Client: Which surface of the target does this nanobody cover?

Consultant: The target is mitochondrial glutaredoxin-2 from jawed vertebrates. The starting nanobody covers a mostly helical patch where proline, tyrosine and methionine lie beside lysines. All structures and binding outcomes here are computed, and none is an experimental measurement.

Client: The target sequence is: MGNSIPTSSGVLSSEACTKFIMDVVSHNCIVIFSKTTCPYCKMAKNVFNDIGAAYKVIELDQHEDGKQLQDVLAAMTGERTVPRVFVNGNCIGGGSATKELHQKGRLVPLIEQCAPCCTGKAESAGRGLPESHKL

The starting binder, numbered sequentially rather than by an antibody scheme, is: QVQLVESGGGLVQPGGSLRLSCAASGFDISKNDMYWVRQPPGKGLEWVSGIVGPDGTIIYADSVEGRFTIIRDNDKKMVYLQMTSLKTEDTAVYYCAKGIPESATNPFDYEGQGTQVTVSS

Backbone model:
Amino acid sequence: MGNSIPTSSGVLSSEACTKFIMDVVSHNCIVIFSKTTCPYCKMAKNVFNDIGAAYKVIELDQHEDGKQLQDVLAAMTGERTVPRVFVNGNCIGGGSATKELHQKGRLVPLIEQCAPCCTGKAESAGRGLPESHKL
Amino acid sequence: QVQLVESGGGLVQPGGSLRLSCAASGFDISKNDMYWVRQPPGKGLEWVSGIVGPDGTIIYADSVEGRFTIIRDNDKKMVYLQMTSLKTEDTAVYYCAKGIPESATNPFDYEGQGTQVTVSS
């Protein structure tokens, strides 16, 4: 018997992992596929925390199918690295890309395009028309 | 040559405070990711805090956020870690580290002997 044991493969097929990812990113405005050991993953989280936006985190190093999920993410997005950040179902890149979009004033408008069912918290929709006219 | 020299460790009671210092030489600390990492007894290295990216973005591990503050002084070539509300779980050897570009396995390059922090009643 070799010293290698396939205990890290988890139970989900590639197709089931794809469905899991598609479901998560379609039901949440912001999804961060992350690892707890990743400093740049924390950078991405901080960007959304500073905006006050709710986000879903999937910590791949704590998920039984994390390796398979990361492989599927690589196939879907072209990059295997973490973080993989999704807004409104679309991958916007990693931690540096997320911060750059925010610095250029382009991230908040993407978040605002999310359907109300996907923004996390129910917010009163009846705010006045000019909720923010200078930013 | 790159040198990172840590100091400021010691024995402290839970709830106490310490300030760690890192003297850097042989490279430009303003142009490199800089980290504090630690090695708890019998465990591997874990990152604690960093100043990363060209704009100097500050990040903290969840376990220390709100309690630790990283400070970089480019003129003095120093990086500090101000620690407050210390817990026994913070007991470790603390190292100052320079980031290694595009390393997925070990993103930290540390050269110093580290400084021991012991939190014990």
């Amino acid at each position: 018997m070799g010293n290698s044991i396939p205990t890290s493969s988890g139970v989900l097929s590639s197709e089931a992992c794809t469905k899991f990812i598609m479901d998560v990113v379609s039901h949440n405005c912001i999804v961060i596929f992350s690892k707890t050991t990743c400093p740049y993953c924390k950078m991405a989280k901080n960007v959304f925390n500073d905006i006050g936006a709710a986000y879903k985190v999937i910590e791949l190093d704590q998920h039984e199918d994390g390796k398979q999920l990361q492989d599927v993410l690589a196939a879907m997005t072209g990059e295997r690295t973490v973080p993989r950040v999704f807004v409104n179902g679309n991958c916007i890149g990693g931690g540096s890309a997320t911060k750059e979009l925010h610095q250029k004033g382009r991230l908040v408008p993407l978040i605002e395009q999310c359907a109300p069912c996907c923004t996390g918290k129910a917010e009163s929709a009846g705010r006045g028309l000019p909720e923010s006219h200078k930013l | 040559q790159v040198q990172l020299v840590e100091s400021g460790g010691g024995l402290v009671q839970p709830g106490g405070s310490l300030r760690l210092s890192c003297a850097a030489s042989g490279f430009d600390i303003s142009k490199n990711d800089m980290y504090w990492v630690r090695q708890p007894p019998g465990k591997g290295l874990e990152w604690v805090s960093g100043i990363v990216g060209p704009d100097g973005t500050i990040i903290y591990a969840d376990s220390v956020e709100g309690r630790f503050t990283i400070i970089r002084d480019n003129d003095k070539k120093m990086v500090y870690l101000q620690m407050t509300s210390l817990k026994t779980e913070d007991t470790a050897v603390y190292y100052c580290a320079k980031g290694i570009p595009e390393s997925a396995t070990n993103p930290f390059d540390y050269e110093g002997q580290g400084t021991q922090v012991t939190v014990s009643s």

What happens with binder substitutions D to L at position 33 and I to P at position 58?

Consultant: The variant underperforms the start by a wide margin in silico. Originally, D33 in the CDR1 loop hydrogen-bonds to target Y40, and I58 grazes target N46. The variant cannot be placed reliably on the target, and either substitution could be responsible.

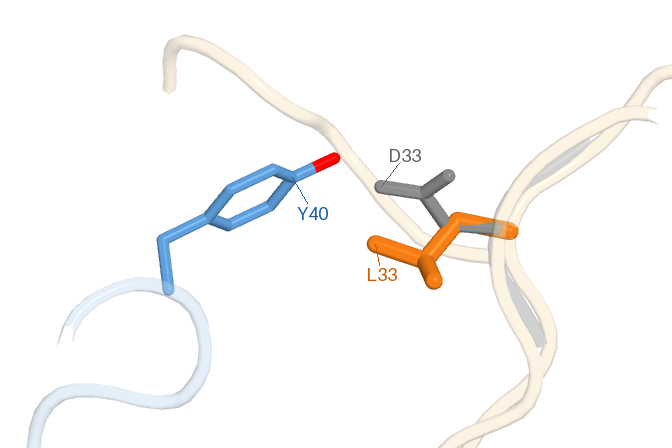
D to L at position 33, overlaid on the earlier pose near target Y40, with the old side chain gray, the new one orange and the target blue. Throughout, dashed lines are the polar contacts of just the one model drawn; the description keeps to bonds found in a majority of the models.

Client: And D to F at position 33 alone?

Consultant: That is expected to reduce affinity. Phenylalanine rests against target Y40 but gives up the hydrogen bond. New contacts elsewhere, from binder W47 to target T37 and binder E102 to target S96, apparently do not compensate.

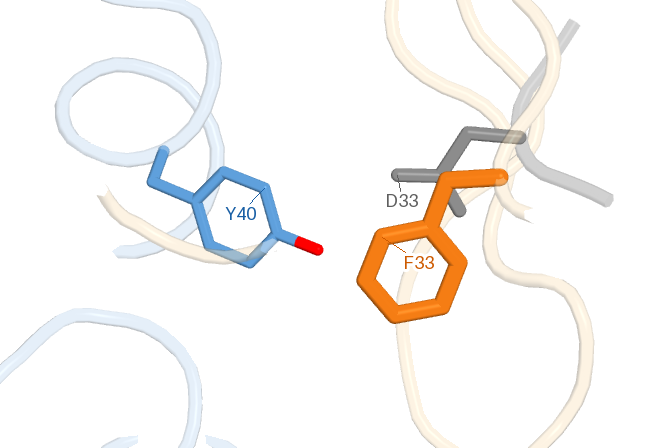
D to F at position 33, beside target Y40.

Client: What about T to V at position 57, in CDR2?

Consultant: Predicted affinity is essentially unchanged, so the start remains the running best. Both side chains lie against target M43 and K99. Valine has nearly the shape of threonine, which probably lets it fill the same space.

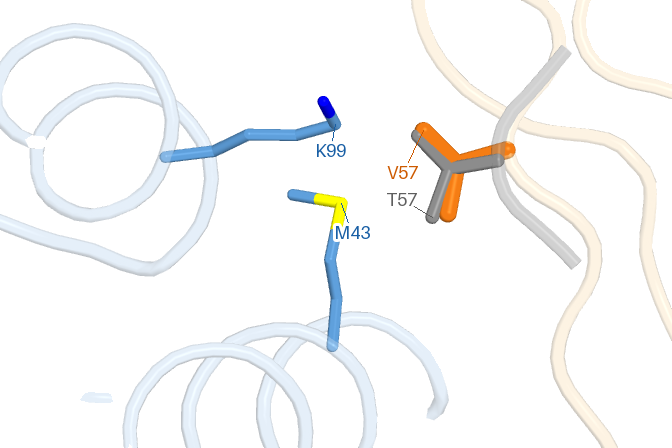
T to V at position 57, with target M43 and K99.

Client: How about T to K at position 57 with F to G at position 108?

Consultant: A large reduction in affinity is expected. Before, T57 meets target M43 and K99, and F108 brushes target P39; afterwards, no dependable binding arrangement emerges. Lysine might repel target K99, and glycine might loosen CDR3, but their effects cannot be separated.

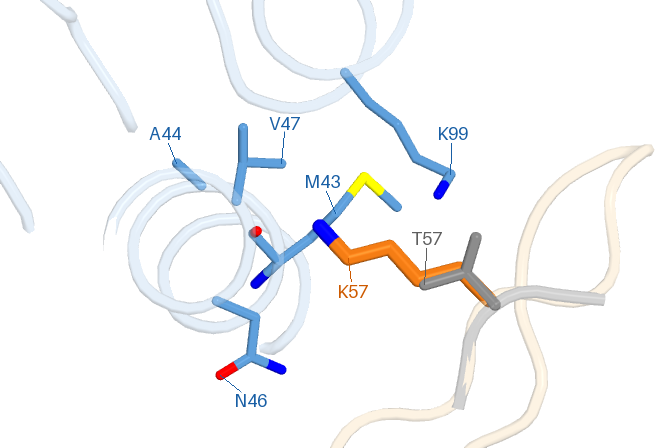
T to K at position 57, overlaid on the earlier pose among target M43, A44, N46, V47 and K99.

Client: And D to S at position 33 with Y to L at position 35?

Consultant: This variant is about level with the running best in silico and is not kept. Serine only skims target Y40, while leucine preserves tyrosine's contact with target P39. The hydrogen bond from position 33 therefore seems dispensable, at least in this pairing.

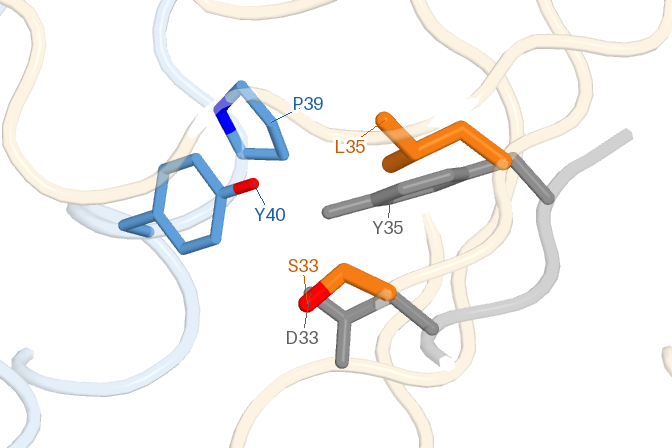
Y to L at position 35 and D to S at position 33, with target P39 and Y40.

Client: What does D to Y at position 33 do?

Consultant: It is expected to reduce affinity sharply. Where aspartate hydrogen-bonds to target Y40, tyrosine leaves the binder's placement uncertain. Alongside the phenylalanine and serine variants, this suggests limited room for a bulky side chain.

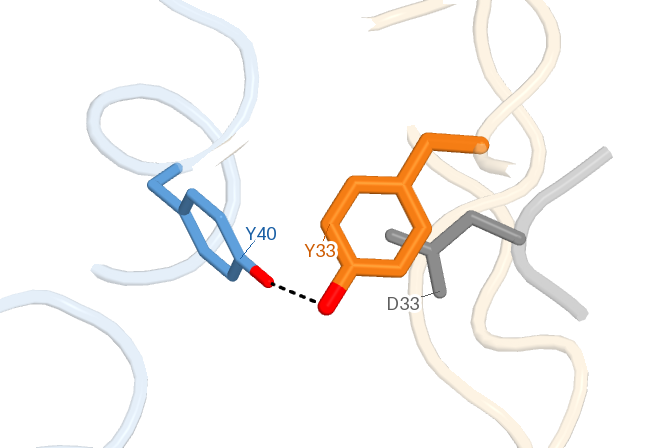
D to Y at position 33, near target Y40.

Client: What about I to N at position 100, in CDR3?

Consultant: It outperforms the start in silico and becomes the running best. Neither residue makes a consistent target contact. Elsewhere, the binder's G53 backbone gains a hydrogen bond to target Y40 and binder F108 settles against target P39, while binder W47 leaves target C38. The benefit is presumably indirect, perhaps through loop shape.

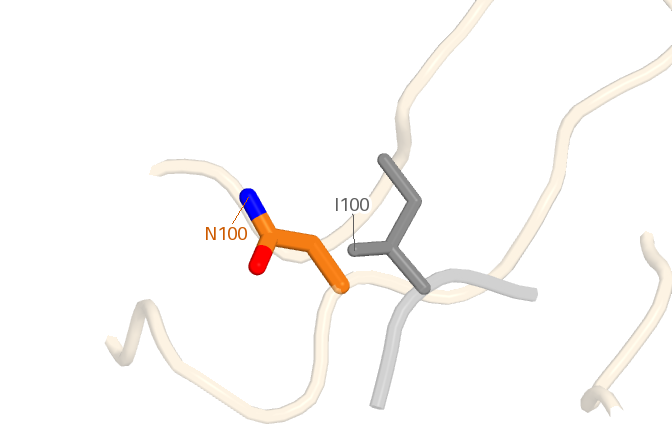
I to N at position 100, with no target residue close enough to draw.

Client: With N100 in place, how does T to L at position 57 fare?

Consultant: In silico it underperforms badly. Threonine in this background hydrogen-bonds to target K99. Leucine touches target M43 and K99 but cannot make that bond. Despite gains by binder Y35 and V52, binder G53 loses target Y40 and binder I59 loses target M43. Since valine is tolerated in the starting background, leucine's size is a likelier cause than its missing hydroxyl.

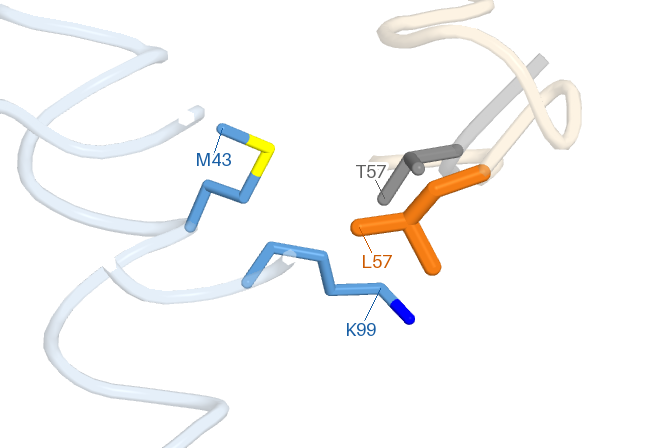
T to L at position 57, with target M43 and K99.

Client: And D to G at position 55?

Consultant: The substitution is expected to reduce affinity. Aspartate in CDR2 forms a salt bridge with target K99 and a hydrogen bond with target Q103. Glycine supplies neither, so the binder probably loses a useful polar anchor on that helix.

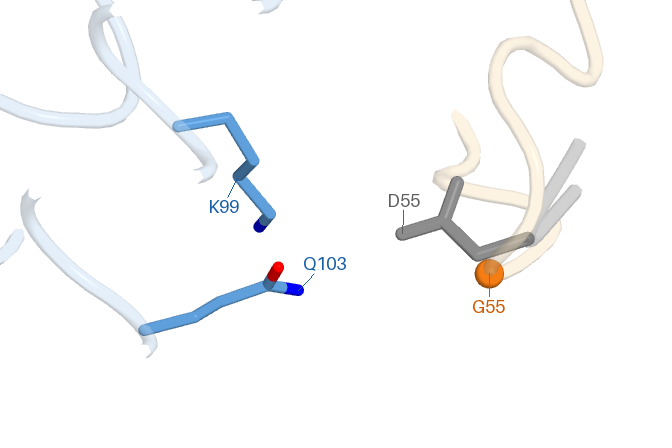
D to G at position 55, with target K99 and Q103.

Client: What follows from Y to A at position 35?

Consultant: The variant greatly underperforms the running best in silico. Tyrosine leans on target P39, whereas alanine has no lasting target contact, and the bond from binder G53 to target Y40 also disappears. Given that leucine retains the proline contact, nonpolar reach seems to matter more than an aromatic ring.

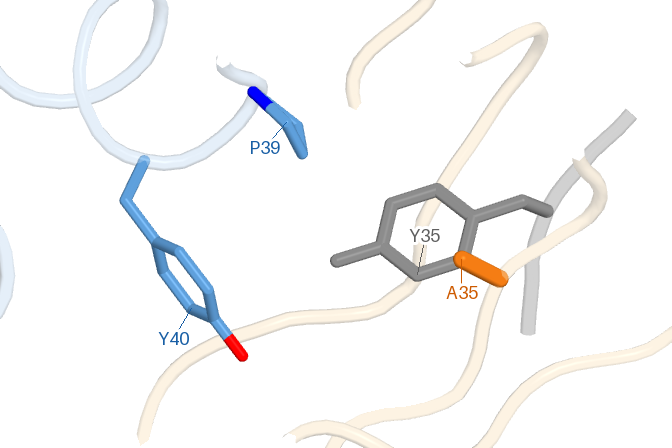
Y to A at position 35, with target P39 and Y40.

Client: How about P to G at position 101?

Consultant: This is expected to enhance affinity, and G101 joins N100 in the running best. Neither proline nor glycine holds onto the target, but neighbouring binder E102 gains hydrogen bonds to the backbone of target G95 and S96, and to the S96 side chain. Glycine's flexibility plausibly lets CDR3 aim the glutamate at these donors.

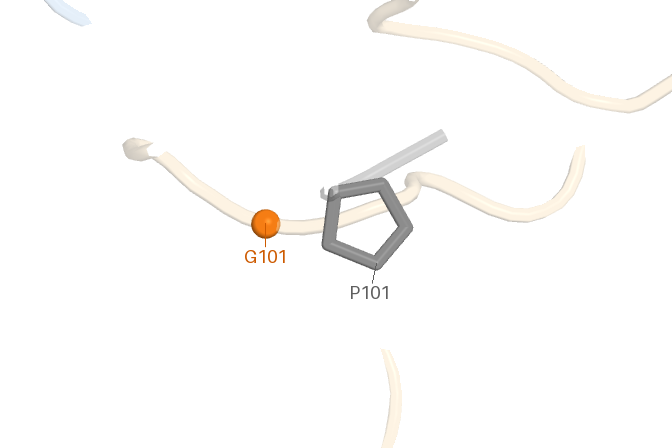
P to G at position 101, with no target residue close enough to draw.

Client: What about N to I at position 100 together with T to D at position 105?

Consultant: The pair outperforms the running best in silico, and both substitutions are carried forward. Position 100, isoleucine again, still makes no regular target contact. Neither does T105, but D105 forms salt bridges with target K35 and R80. The binder backbone also gains hydrogen bonds, from S103 to target V82 and from A104 to target K35 and Q70. Charge pairing is a plausible explanation, although no variant isolates it.

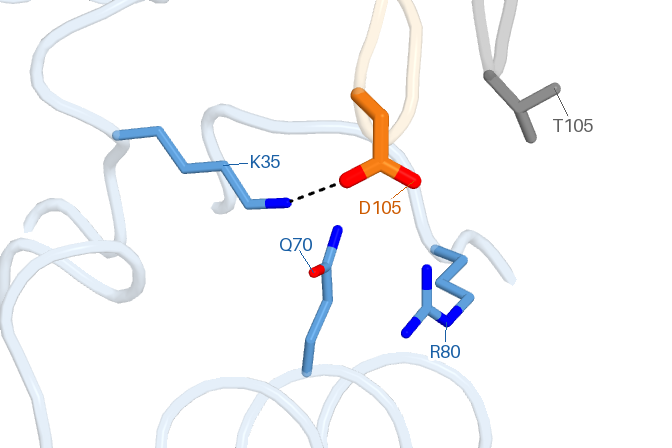
T to D at position 105, with the old binder overlaid on the new pose near target K35, Q70 and R80.

Client: And G to P at position 53 with S to D at position 103?

Consultant: Together they are expected to reduce affinity. Proline loses glycine's backbone hydrogen bond to target Y40, and binder V52 parts from target M43. Aspartate keeps serine's backbone bond to target V82. That points toward proline distorting CDR2, though aspartate may contribute too.

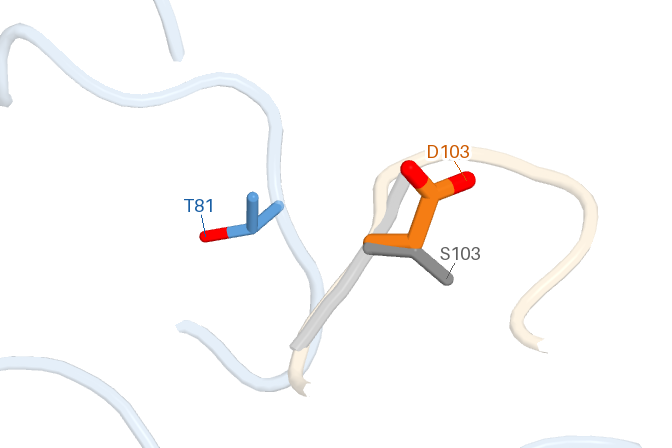
S to D at position 103, beside target T81.

Client: How does D to F at position 33 behave in this background?

Consultant: It underperforms severely in silico. Aspartate both hydrogen-bonds to and nestles against target Y40, while phenylalanine hardly meets it. Binder G53 also loses its bond to that tyrosine, and binder T57 loses target M43, suggesting that the ring disturbs neighbouring CDR2.

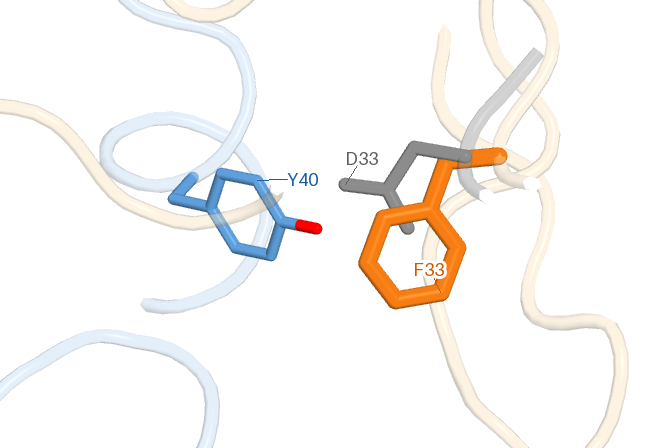
D to F at position 33, with target Y40.

Client: What about E to M at position 102?

Consultant: Affinity is expected to be much reduced. Glutamate lies against target Y40 and G94 and hydrogen-bonds to target G95 and S96; methionine sustains none of this. Backbone bonds from binder S103 to target V82 and binder A104 to target K35 vanish too. Methionine has similar reach but no carboxylate, so that group probably anchors this stretch of CDR3.

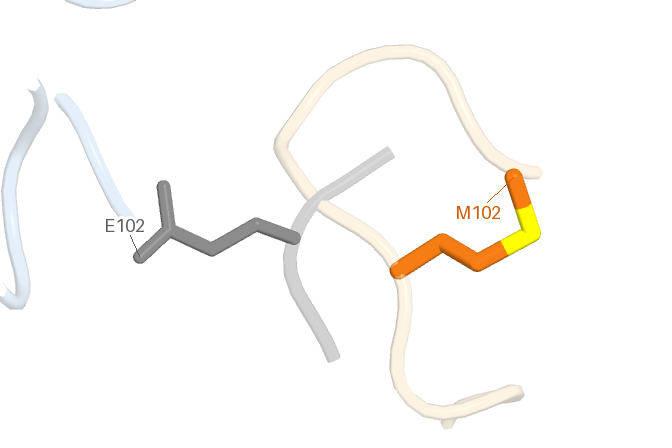
E to M at position 102, with the old binder overlaid on the new pose and no target residue close enough to draw.

Client: Which design is best overall?

Consultant: It differs from the start by P to G at position 101 and T to D at position 105, and far outperforms it in silico, with a confidently predicted interface. Its sequence is: QVQLVESGGGLVQPGGSLRLSCAASGFDISKNDMYWVRQPPGKGLEWVSGIVGPDGTIIYADSVEGRFTIIRDNDKKMVYLQMTSLKTEDTAVYYCAKGIGESADNPFDYEGQGTQVTVSS

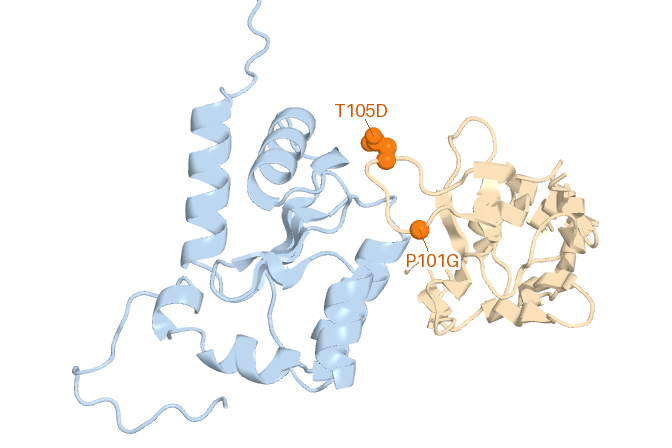
The whole final complex, with the target pale blue, the binder pale orange and the side chains that differ from the start as orange spheres.

Client: What does this target want from a binder?

Consultant: The predictions favor nonpolar cover for target P39 and M43, supplied by binder Y35, W47, V52, I59 and P107, with acidic residues around it. Binder D62 and E65 pair with target K42, binder D55 reaches target Q103 near K99, and binder D105 pairs with target K35 and R80. Binder E102 offers a carboxylate to target G95 and S96, apparently helped by a flexible glycine at 101, while the binder backbone at 103 and 104 adds hydrogen bonds.

On the binder, they also favor a small polar residue at 33 and probably glycine at 53, both facing target Y40, a substantial side chain at 35, and compact threonine or valine at 57. They argue against bulk at 33 or 57, trimming 35 to alanine, and removing the carboxylate at 55 or 102.